Point mutations in an antibody Fv modelled against the UPF0435 protein AUC31_05210

The surface covered by the Fv on its target, the UPF0435 protein AUC31_05210 from Bacillales, was mostly helical and strongly acidic, with a small hydrophobic patch and loops at its edges. All structures and binding effects described here were model predictions, and experiments might show otherwise.

Target sequence: MDLSKQSPENVDFMIEEIKTKLRMVNVDAMKAEHFNTSEYEDLREIYEMVKNRDNFSPNEMQAIASELGSLRK

Starting design: VH: QVQLVQSGAEVKKPGSSVKVSCKASGGTSNSNIVSWVRQAPGQGLEWMGWIRTDDGTTNYAQKFQGRVIITADESSNTAYMELNSLKSEDTAVYYCAKEDFDYIGGGIISFIRGFAIWGQGTMVTVSS VL: DIVLTQTPLSLPVSLGDQASISCRSSQSLNDRKAIYRFHWYLQKPGQSPKLLIYKASNRASGVPDRFSGSGSGTDFTLKISRVEAEDLGVYFCSQSLENRRYTFGAGTKLELK

Folding the sequences together gives this model.
């Protein structure tokens, strides 16, 4: 996956990977269509942080989810 | 904590180019983005662009588009800023800077979106 | 590009005074996003800028509690409850709303009367 190019497909990929890592179920509001193109680089930072870790505390999951929510439309 | 160390001061003639280096050392950073900001004597701060050091993606301020080239060498943890066709107006201190993430006790993460880490600055003087 | 207008450009004070610096953005996308992308820096003579306030109101590490930031939408304020000598210098506001494309205010010089 070449994330250096912004695309809706790359946004969907990153969101789904974050949801999987944080075990976020039934969160339709965390779909690519809910994110502006101006938020791509900030979303990618969350993704890169999350992909490099295997374990998250409940507080860490909540903080990451909150930051992700701040990027929504 | 990551430290950003820049190359030394330079004196250049109009029409020439300058390339400033910024080496990251001494710690771990959660961000792969390095920004460049300049400051002419007695003036404010002017963002020039950033590079994503892991894949080379760049974003340049419109004012510098076509004159600035930002590159990185991931193997040496060093970013570079090259400014071409220098004029006297390009006399400035050039900074590299990074955002960072902050971990608060109890497993809480705080995302700092401002430039928490700055290089020491590189004075570039353009004169005939 | 988003323009940040700082007022005043020069703020003469006596030590112990309360100081207030304003920064207005030319564009508002949404209050929450503006807050997340709005920061304040202090630059002392001969030094690199130092992050003072991030996300409009959070003090960076080591910043005394006499500094406070507030605001939303297009209007942001930095306050110093009791100015000390170490607070003198130039204050810059900044924003990075669109893919980390930064702009800065022109700066406010906090100086002794």
């Amino acid at each position: 996956m070449d994330l250096s190019k912004q695309s809706p497909e790359n946004v969907d990929f990153m969101i789904e990977e974050i949801k999987t890592k944080l075990r976020m179920v039934n969160v339709d509001a965390m779909k690519a269509e809910h994110f502006n193109t101006s938020e791509y680089e900030d979303l990618r930072e969350i993704y890169e942080m999350v992909k490099n870790r295997d374990n998250f505390s409940p507080n860490e999951m909540q903080a990451i989810a909150s930051e992700l929510g701040s990027l929504r439309k | 904590q990551v430290q950003l160390v820049q190359s030394g001061a330079e004196v250049k003639k109009p029409g020439s180019s300058v390339k400033v280096s910024c080496k990251a050392s001494g710690g771990t950073s959660n961000s792969n983005i390095v920004s460049w900001v300049r400051q002419a004597p007695g003036q404010g701060l002017e963002w020039m662009g950033w590079i994503r050091t892991d894949d080379g993606t760049t974003n340049y301020a419109q004012k510098f588009q076509g004159r600035v080239i930002i590159t990185a060498d991931e193997s040496s943890n060093t970013a570079y800023m090259e400014l071409n066709s220098l004029k006297s107006e390009d006399t400035a201190v050039y900074y590299c800077a990074k955002e960072d993430f902050d971990y608060i006790g109890g497993g809480i993460i705080s995302f700092i979106r401002g430039f928490a880490i700055w290089g020491q600055g590189t004075m570039v003087t353009v004169s005939s | 590009d988003i323009v940040l207008t700082q007022t005043p450009l020069s703020l003469p004070v006596s030590l112990g005074d309360q100081a207030s610096i304003s920064c207005r953005s030319s564009q508002s996308l949404n209050d929450r996003k503006a807050i997340y992308r709005f920061h304040w820096y202090l630059q002392k003579p001969g030094q690199s800028p130092k992050l003072l306030i991030y996300k409009a109101s959070n003090r960076a590490s080591g910043v005394p509690d006499r500094f406070s930031g507030s605001g939303s939408g297009t209007d942001f304020t930095l306050k110093i409850s009791r100015v000390e000598a170490e607070d003198l210098g130039v204050y810059f506001c900044s924003q990075s709303l669109e893919n980390r494309r930064y702009t800065f205010g022109a700066g406010t010089k906090l100086e002794l009367k």

Numbering runs sequentially along each chain and follows no antibody scheme. Antibody residues are marked VH or VL, and unmarked residues belong to the target. One target helix presented Glu41, Asp42, Arg44, Glu45, Glu48 and Met49, and another presented Glu60, Ile64 and Glu67. CDR-H3 spanned both, while VL reached the loop around Ser38 and the region near the C-terminus. Each mutant was built on, and compared with, the best design so far, called the working design.

1. The first mutant combined VH N30Y + VL Y36Q. VH Asn30, in CDR-H1, had grazed Glu45, and VL Tyr36, in CDR-L1, had packed against Ser70. The pair gave a predicted gain and became the working design. VH Tyr30 reached lightly toward Met49 as well as Glu45, and VL Gln36 kept the Ser70 contact. Elsewhere, VH Phe111 gained packing on Ile46, while VH Ile109 lost Ile64. Better coverage of the hydrophobic patch may have helped, but neither mutation could be credited alone.

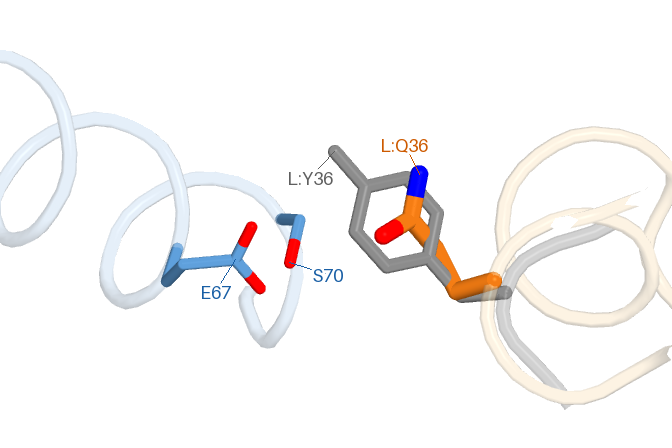
VL Y36Q beside Glu67 and Ser70, with the old side chain in gray, the new one in orange and target residues in blue. These views use one predicted model apiece and draw its polar contacts as dashes; the text counts only contacts that most of the models share.

2. VH G106Q added a side chain to a CDR-H3 glycine that had no steady target contact. It was predicted to be neutral and was not retained. The glutamine only brushed Asn59, and VH Ile109 picked up packing on Met49. The position probably lay too far out for this polar side chain to matter.

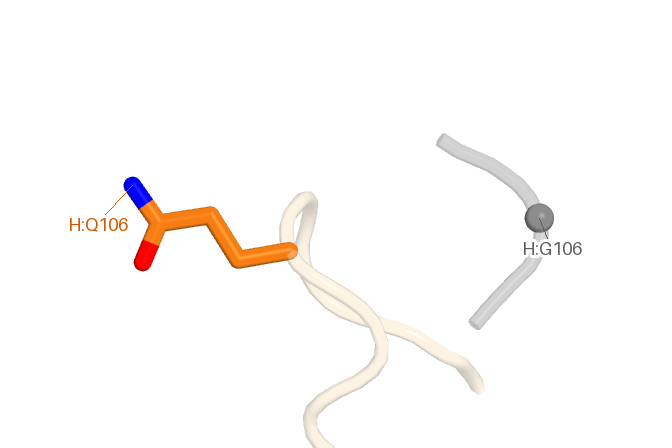
VH G106Q, with the old binder laid onto the new pose and no target residue close enough to be drawn.

3. In VH F111K + VL E98S, the CDR-H3 phenylalanine had rested on Ile46, Met49, Ile64 and Glu67, and the CDR-L3 glutamate on Ser38. This mutant underperformed in silico and was discarded. VL Ser98 still packed on Ser38, but VH Lys111 left the hydrophobic patch and hydrogen-bonded to the Asp42 backbone. VH Arg113 also lost its salt bridge to Glu67. Lost aromatic packing was the likelier cause, although the mutations were not separated.

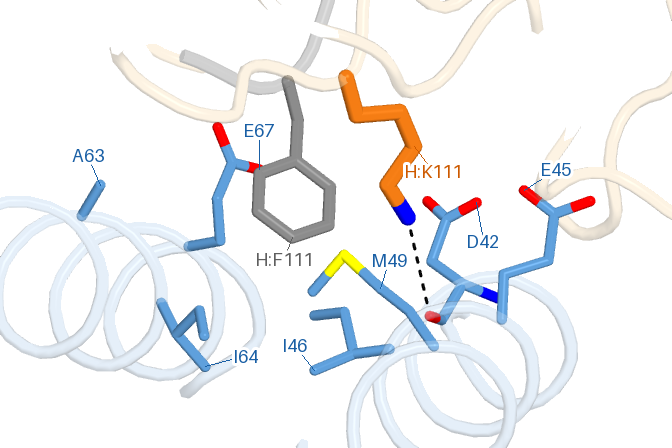
VH F111K among Asp42, Glu45, Ile46, Met49, Ala63, Ile64 and Glu67.

4. VL R100Q replaced a CDR-L3 arginine that had packed on Glu41 and Glu45 and formed a salt bridge with Asp42. The substitution was predicted to be beneficial and was carried forward. Glutamine hydrogen-bonded to Asp42 instead. Since VL Arg37 and VH Arg113 already engaged that carboxylate, a smaller, neutral donor may have relieved crowding among positive charges.

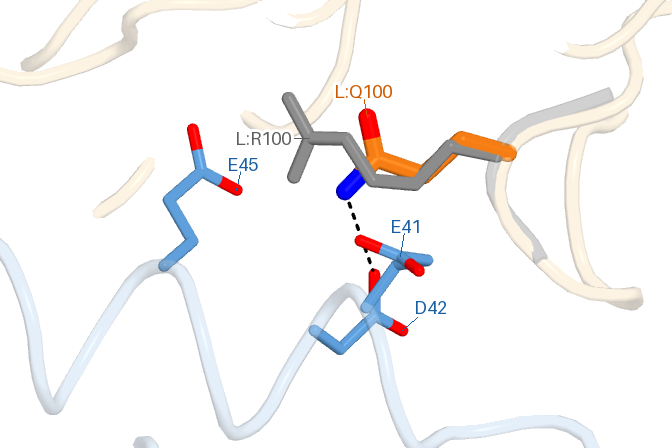
VL R100Q with Glu41, Asp42 and Glu45.

5. VL R37K altered a CDR-L1 arginine that had formed salt bridges with Asp42 and Glu45. The mutant outperformed the working design in silico and replaced it. Lysine retained only the bridge to Asp42, so the contacts did not explain the gain. Its compact charged group may simply have fitted this busy site better.

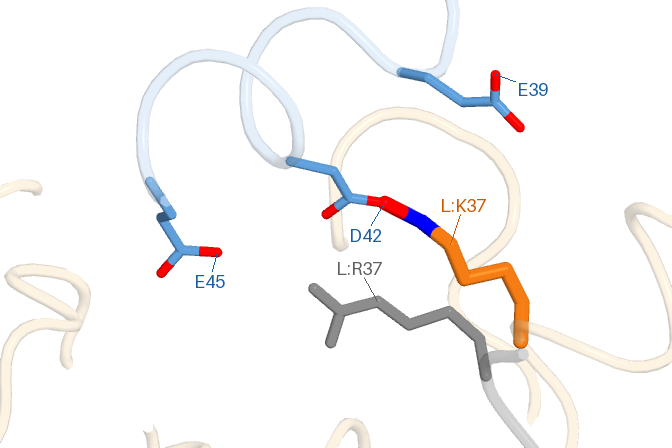
VL R37K with Glu39, Asp42 and Glu45.

6. VH G107H changed a CDR-H3 glycine that had lain in light contact with Asn59 and Glu60. A predicted loss followed, and glycine stayed. Histidine merely skimmed Ser57 and Glu60, although the neighbouring VH Ile108 gained a backbone hydrogen bond to Glu60. The loop may have relied on the backbone freedom of glycine.

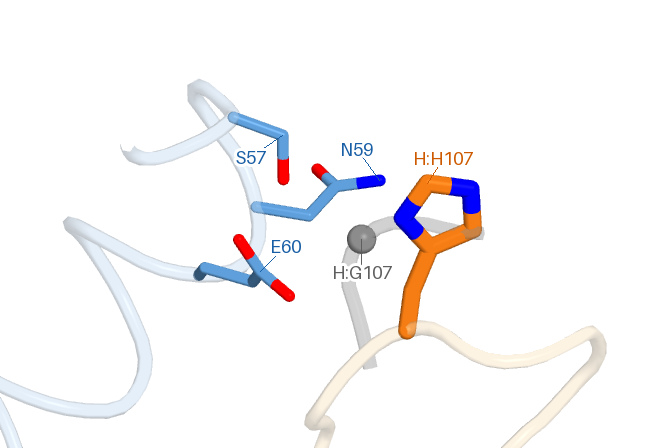
VH G107H near Ser57, Asn59 and Glu60.

7. VH E99Y removed a CDR-H3 carboxylate that had sat close to the like charges of Asp42 and Glu45. It was predicted to be strongly deleterious and was rejected. Tyrosine made little contact with Glu45, VH Arg113 lost its bridge to that residue, and VL Asn99 lost hydrogen bonds to the Thr37 and Tyr40 backbone. Despite the apparent repulsion, the glutamate may have organised nearby basic side chains, or the ring may have been too bulky.

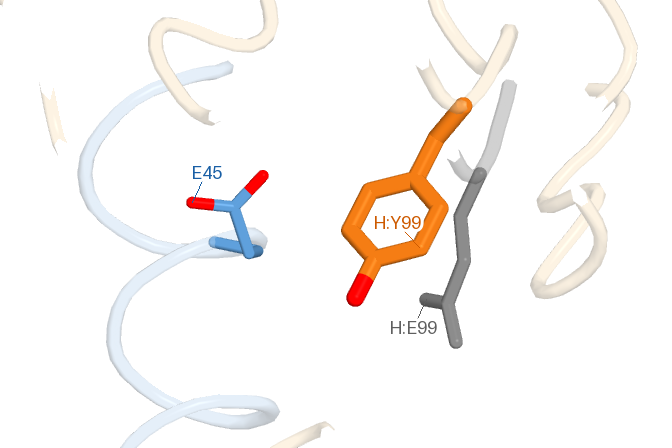
VH E99Y beside Glu45.

8. VH F101N exchanged the CDR-H3 ring that had packed on Met49 for a small amide. The result was a large predicted loss, so phenylalanine was kept. Asparagine abandoned Met49 and only grazed Glu45, which lost its links to VH Arg113 and VL Gln100. The ring probably both covered the methionine and supported the adjacent polar network.

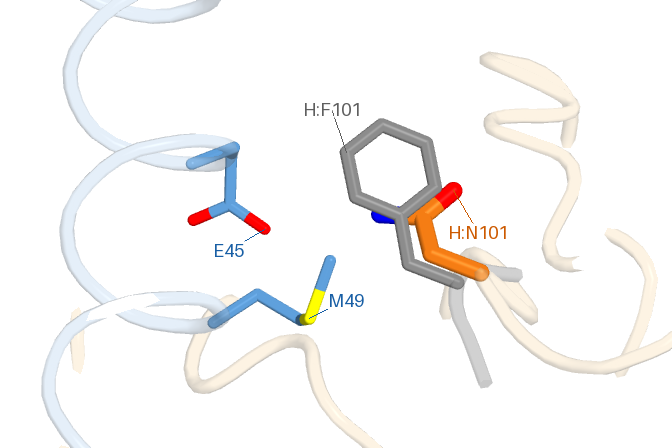
VH F101N with Glu45 and Met49.

9. VL R32K shortened a CDR-L1 side chain that had hydrogen-bonded to the backbone of Arg72 and Lys73 at the target's C-terminus. This mutant underperformed in silico and was set aside. Lysine found no steady contact, and VL Asn99 lost its bonds to Thr37 and Tyr40. Charge alone seemed insufficient where the longer, branched guanidinium group had reached the backbone.

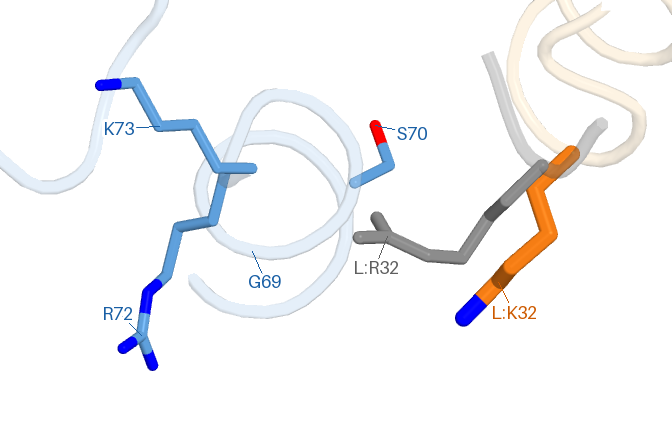
VL R32K near Gly69, Ser70, Arg72 and Lys73.

10. VL Q100P returned to the CDR-L3 glutamine, which by then hydrogen-bonded to both Asp42 and Glu45. Proline was predicted to be deleterious and was not adopted. It made no lasting target contact, and the adjacent VL Asn99 lost bonds to the backbone of Ser38, Tyr40 and Glu41. Proline cannot donate hydrogen bonds, and its ring probably also distorted the loop.

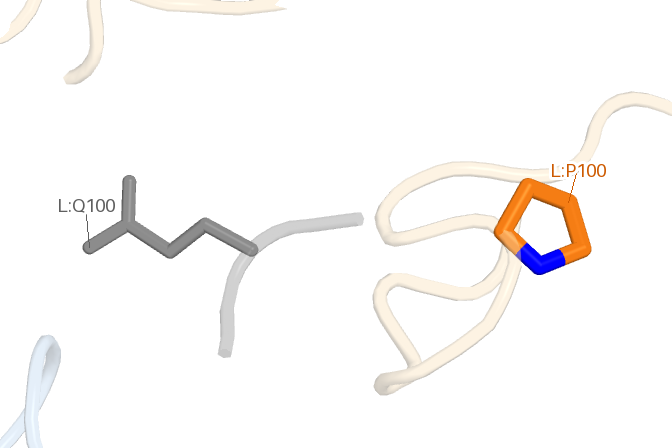
VL Q100P, with the old binder laid onto the new pose and no target residue within drawing range.

11. VH I33V + D54S paired mutations in CDR-H1 and CDR-H2. VH Ile33 had lightly touched Glu41 and Glu45, while VH Asp54 had formed a salt bridge with Arg44 near the like-charged Glu48. Together they caused a large predicted loss and were dropped. Valine only brushed Glu45, and serine only brushed Glu48. The missing Arg44 bridge, the smaller hydrophobic side chain or both could have been responsible.

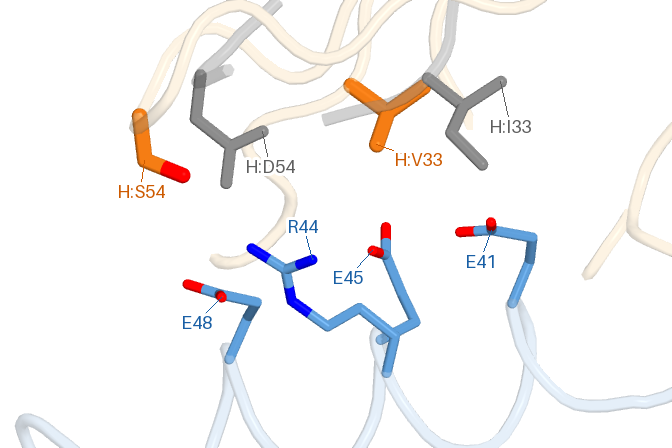
VH I33V + D54S with Glu41, Arg44, Glu45 and Glu48.

12. VH D102N + R113K changed two CDR-H3 residues. The aspartate had no steady target contact, whereas the arginine had packed on Asp42 and formed salt bridges with Asp42, Glu45 and Glu67. The combination was predicted to be deleterious, leaving the working design unchanged. VH Asn102 remained out of contact, and VH Lys113 held Asp42 and Glu67 but not Glu45. Lysine may have spanned the acidic cluster less well, though an indirect effect of VH D102N could not be excluded.

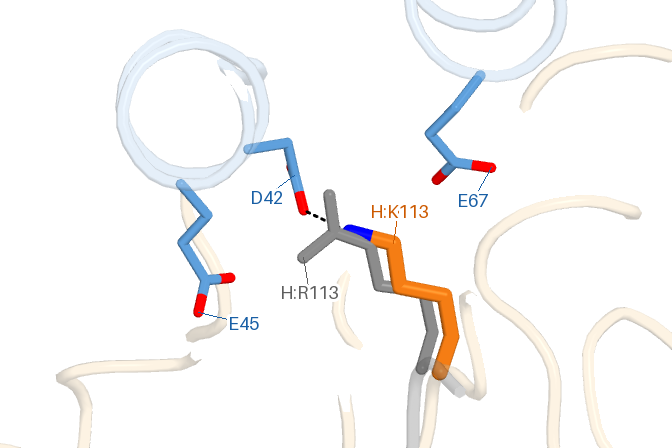
VH R113K among Asp42, Glu45 and Glu67.

13. VH I33T placed a hydroxyl group where the CDR-H1 isoleucine had grazed Glu41 and Glu45. The mutant underperformed markedly in silico and was discarded. Threonine gained a hydrogen bond to Glu45, but VL Asn99 lost contacts with Thr37, Ser38 and Tyr40. Isoleucine's nonpolar bulk may have supported the surrounding loops, which would also fit the valine in mutant 11.

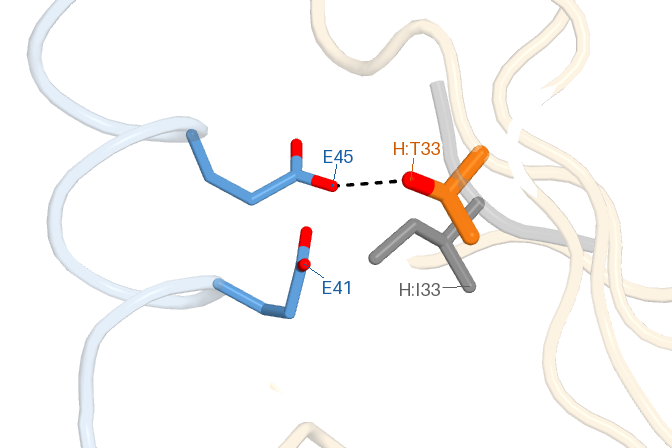
VH I33T beside Glu41 and Glu45.

14. VH R113F substituted an aromatic ring for the CDR-H3 arginine that bridged Asp42, Glu45 and Glu67. The predicted loss was large, and arginine was retained. Phenylalanine packed on Glu67 but could form no salt bridges, and VL Gln100 lost its bond to Glu45. The clustered carboxylates probably needed a countercharge here, which lysine had partly supplied in the milder mutant 12.

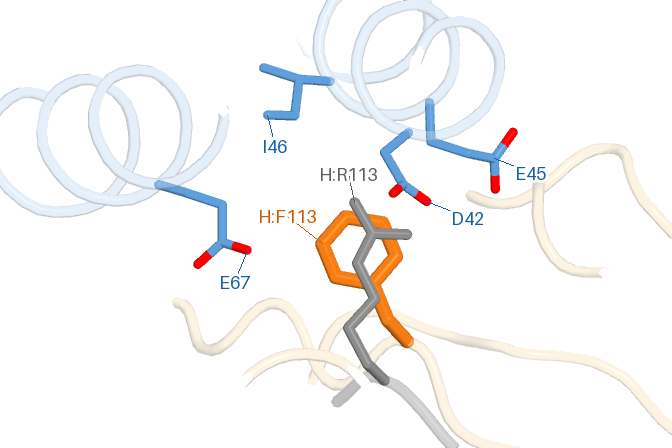
VH R113F with Asp42, Glu45, Ile46 and Glu67.

15. VH G107K introduced a positive charge at the CDR-H3 glycine that had skimmed Asn59 and Glu60. It produced a predicted loss and was not kept. Lysine packed on Glu60 without forming a salt bridge, and VH Ile108 again gained a backbone hydrogen bond to Glu60. As with histidine, the added contacts did not explain the result, which suggested a conformational preference for glycine.

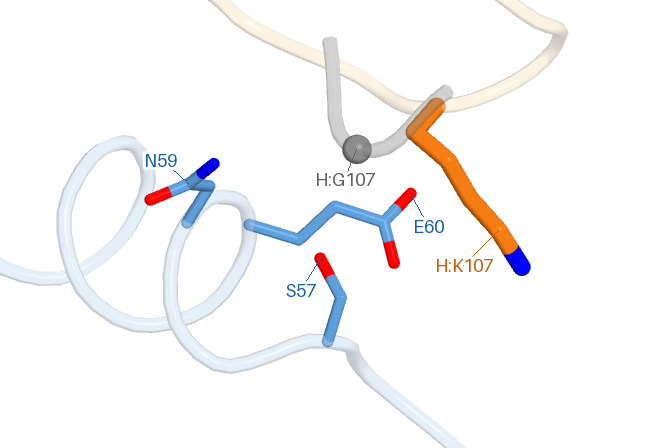
VH G107K near Ser57, Asn59 and Glu60.

The best design overall was mutant 5, carrying VH N30Y and VL Y36Q + R37K + R100Q. It far outperformed the starting design in silico, and its interface was predicted with confidence.

Final design: VH: QVQLVQSGAEVKKPGSSVKVSCKASGGTSYSNIVSWVRQAPGQGLEWMGWIRTDDGTTNYAQKFQGRVIITADESSNTAYMELNSLKSEDTAVYYCAKEDFDYIGGGIISFIRGFAIWGQGTMVTVSS VL: DIVLTQTPLSLPVSLGDQASISCRSSQSLNDRKAIQKFHWYLQKPGQSPKLLIYKASNRASGVPDRFSGSGSGTDFTLKISRVEAEDLGVYFCSQSLENQRYTFGAGTKLELK

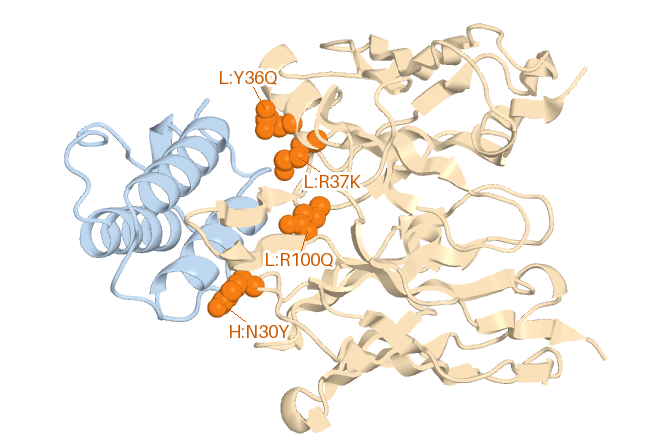
The whole final complex, with the target in pale blue, the binder in pale orange and side chains that differ from the start as orange spheres.

Taken together, the predictions favored a precisely placed set of partners for the acidic cluster of Asp42, Glu45 and Glu67: arginine at VH 113, lysine at VL 37 and a neutral hydrogen-bond donor, glutamine, at VL 100. On the hydrophobic patch around Met49 and Ile64 they favored phenylalanine at VH 101 and probably at VH 111. At the edges, arginine at VL 32 held the C-terminal backbone, VL Asn99 gripped the backbone from Thr37 to Glu41, and VH Asp54 and VH Asp55 paired with Arg44, although these last residues were never tested alone.

The models also preferred VH Ile33, VH Glu99 and VH Gly107, despite their sparse or seemingly unfavorable contacts. They disfavored polar replacements for the CDR-H3 phenylalanines, an aromatic ring in place of the central arginine, proline at VL 100, and the assumption that an acidic target would reward positive charge wherever it was placed.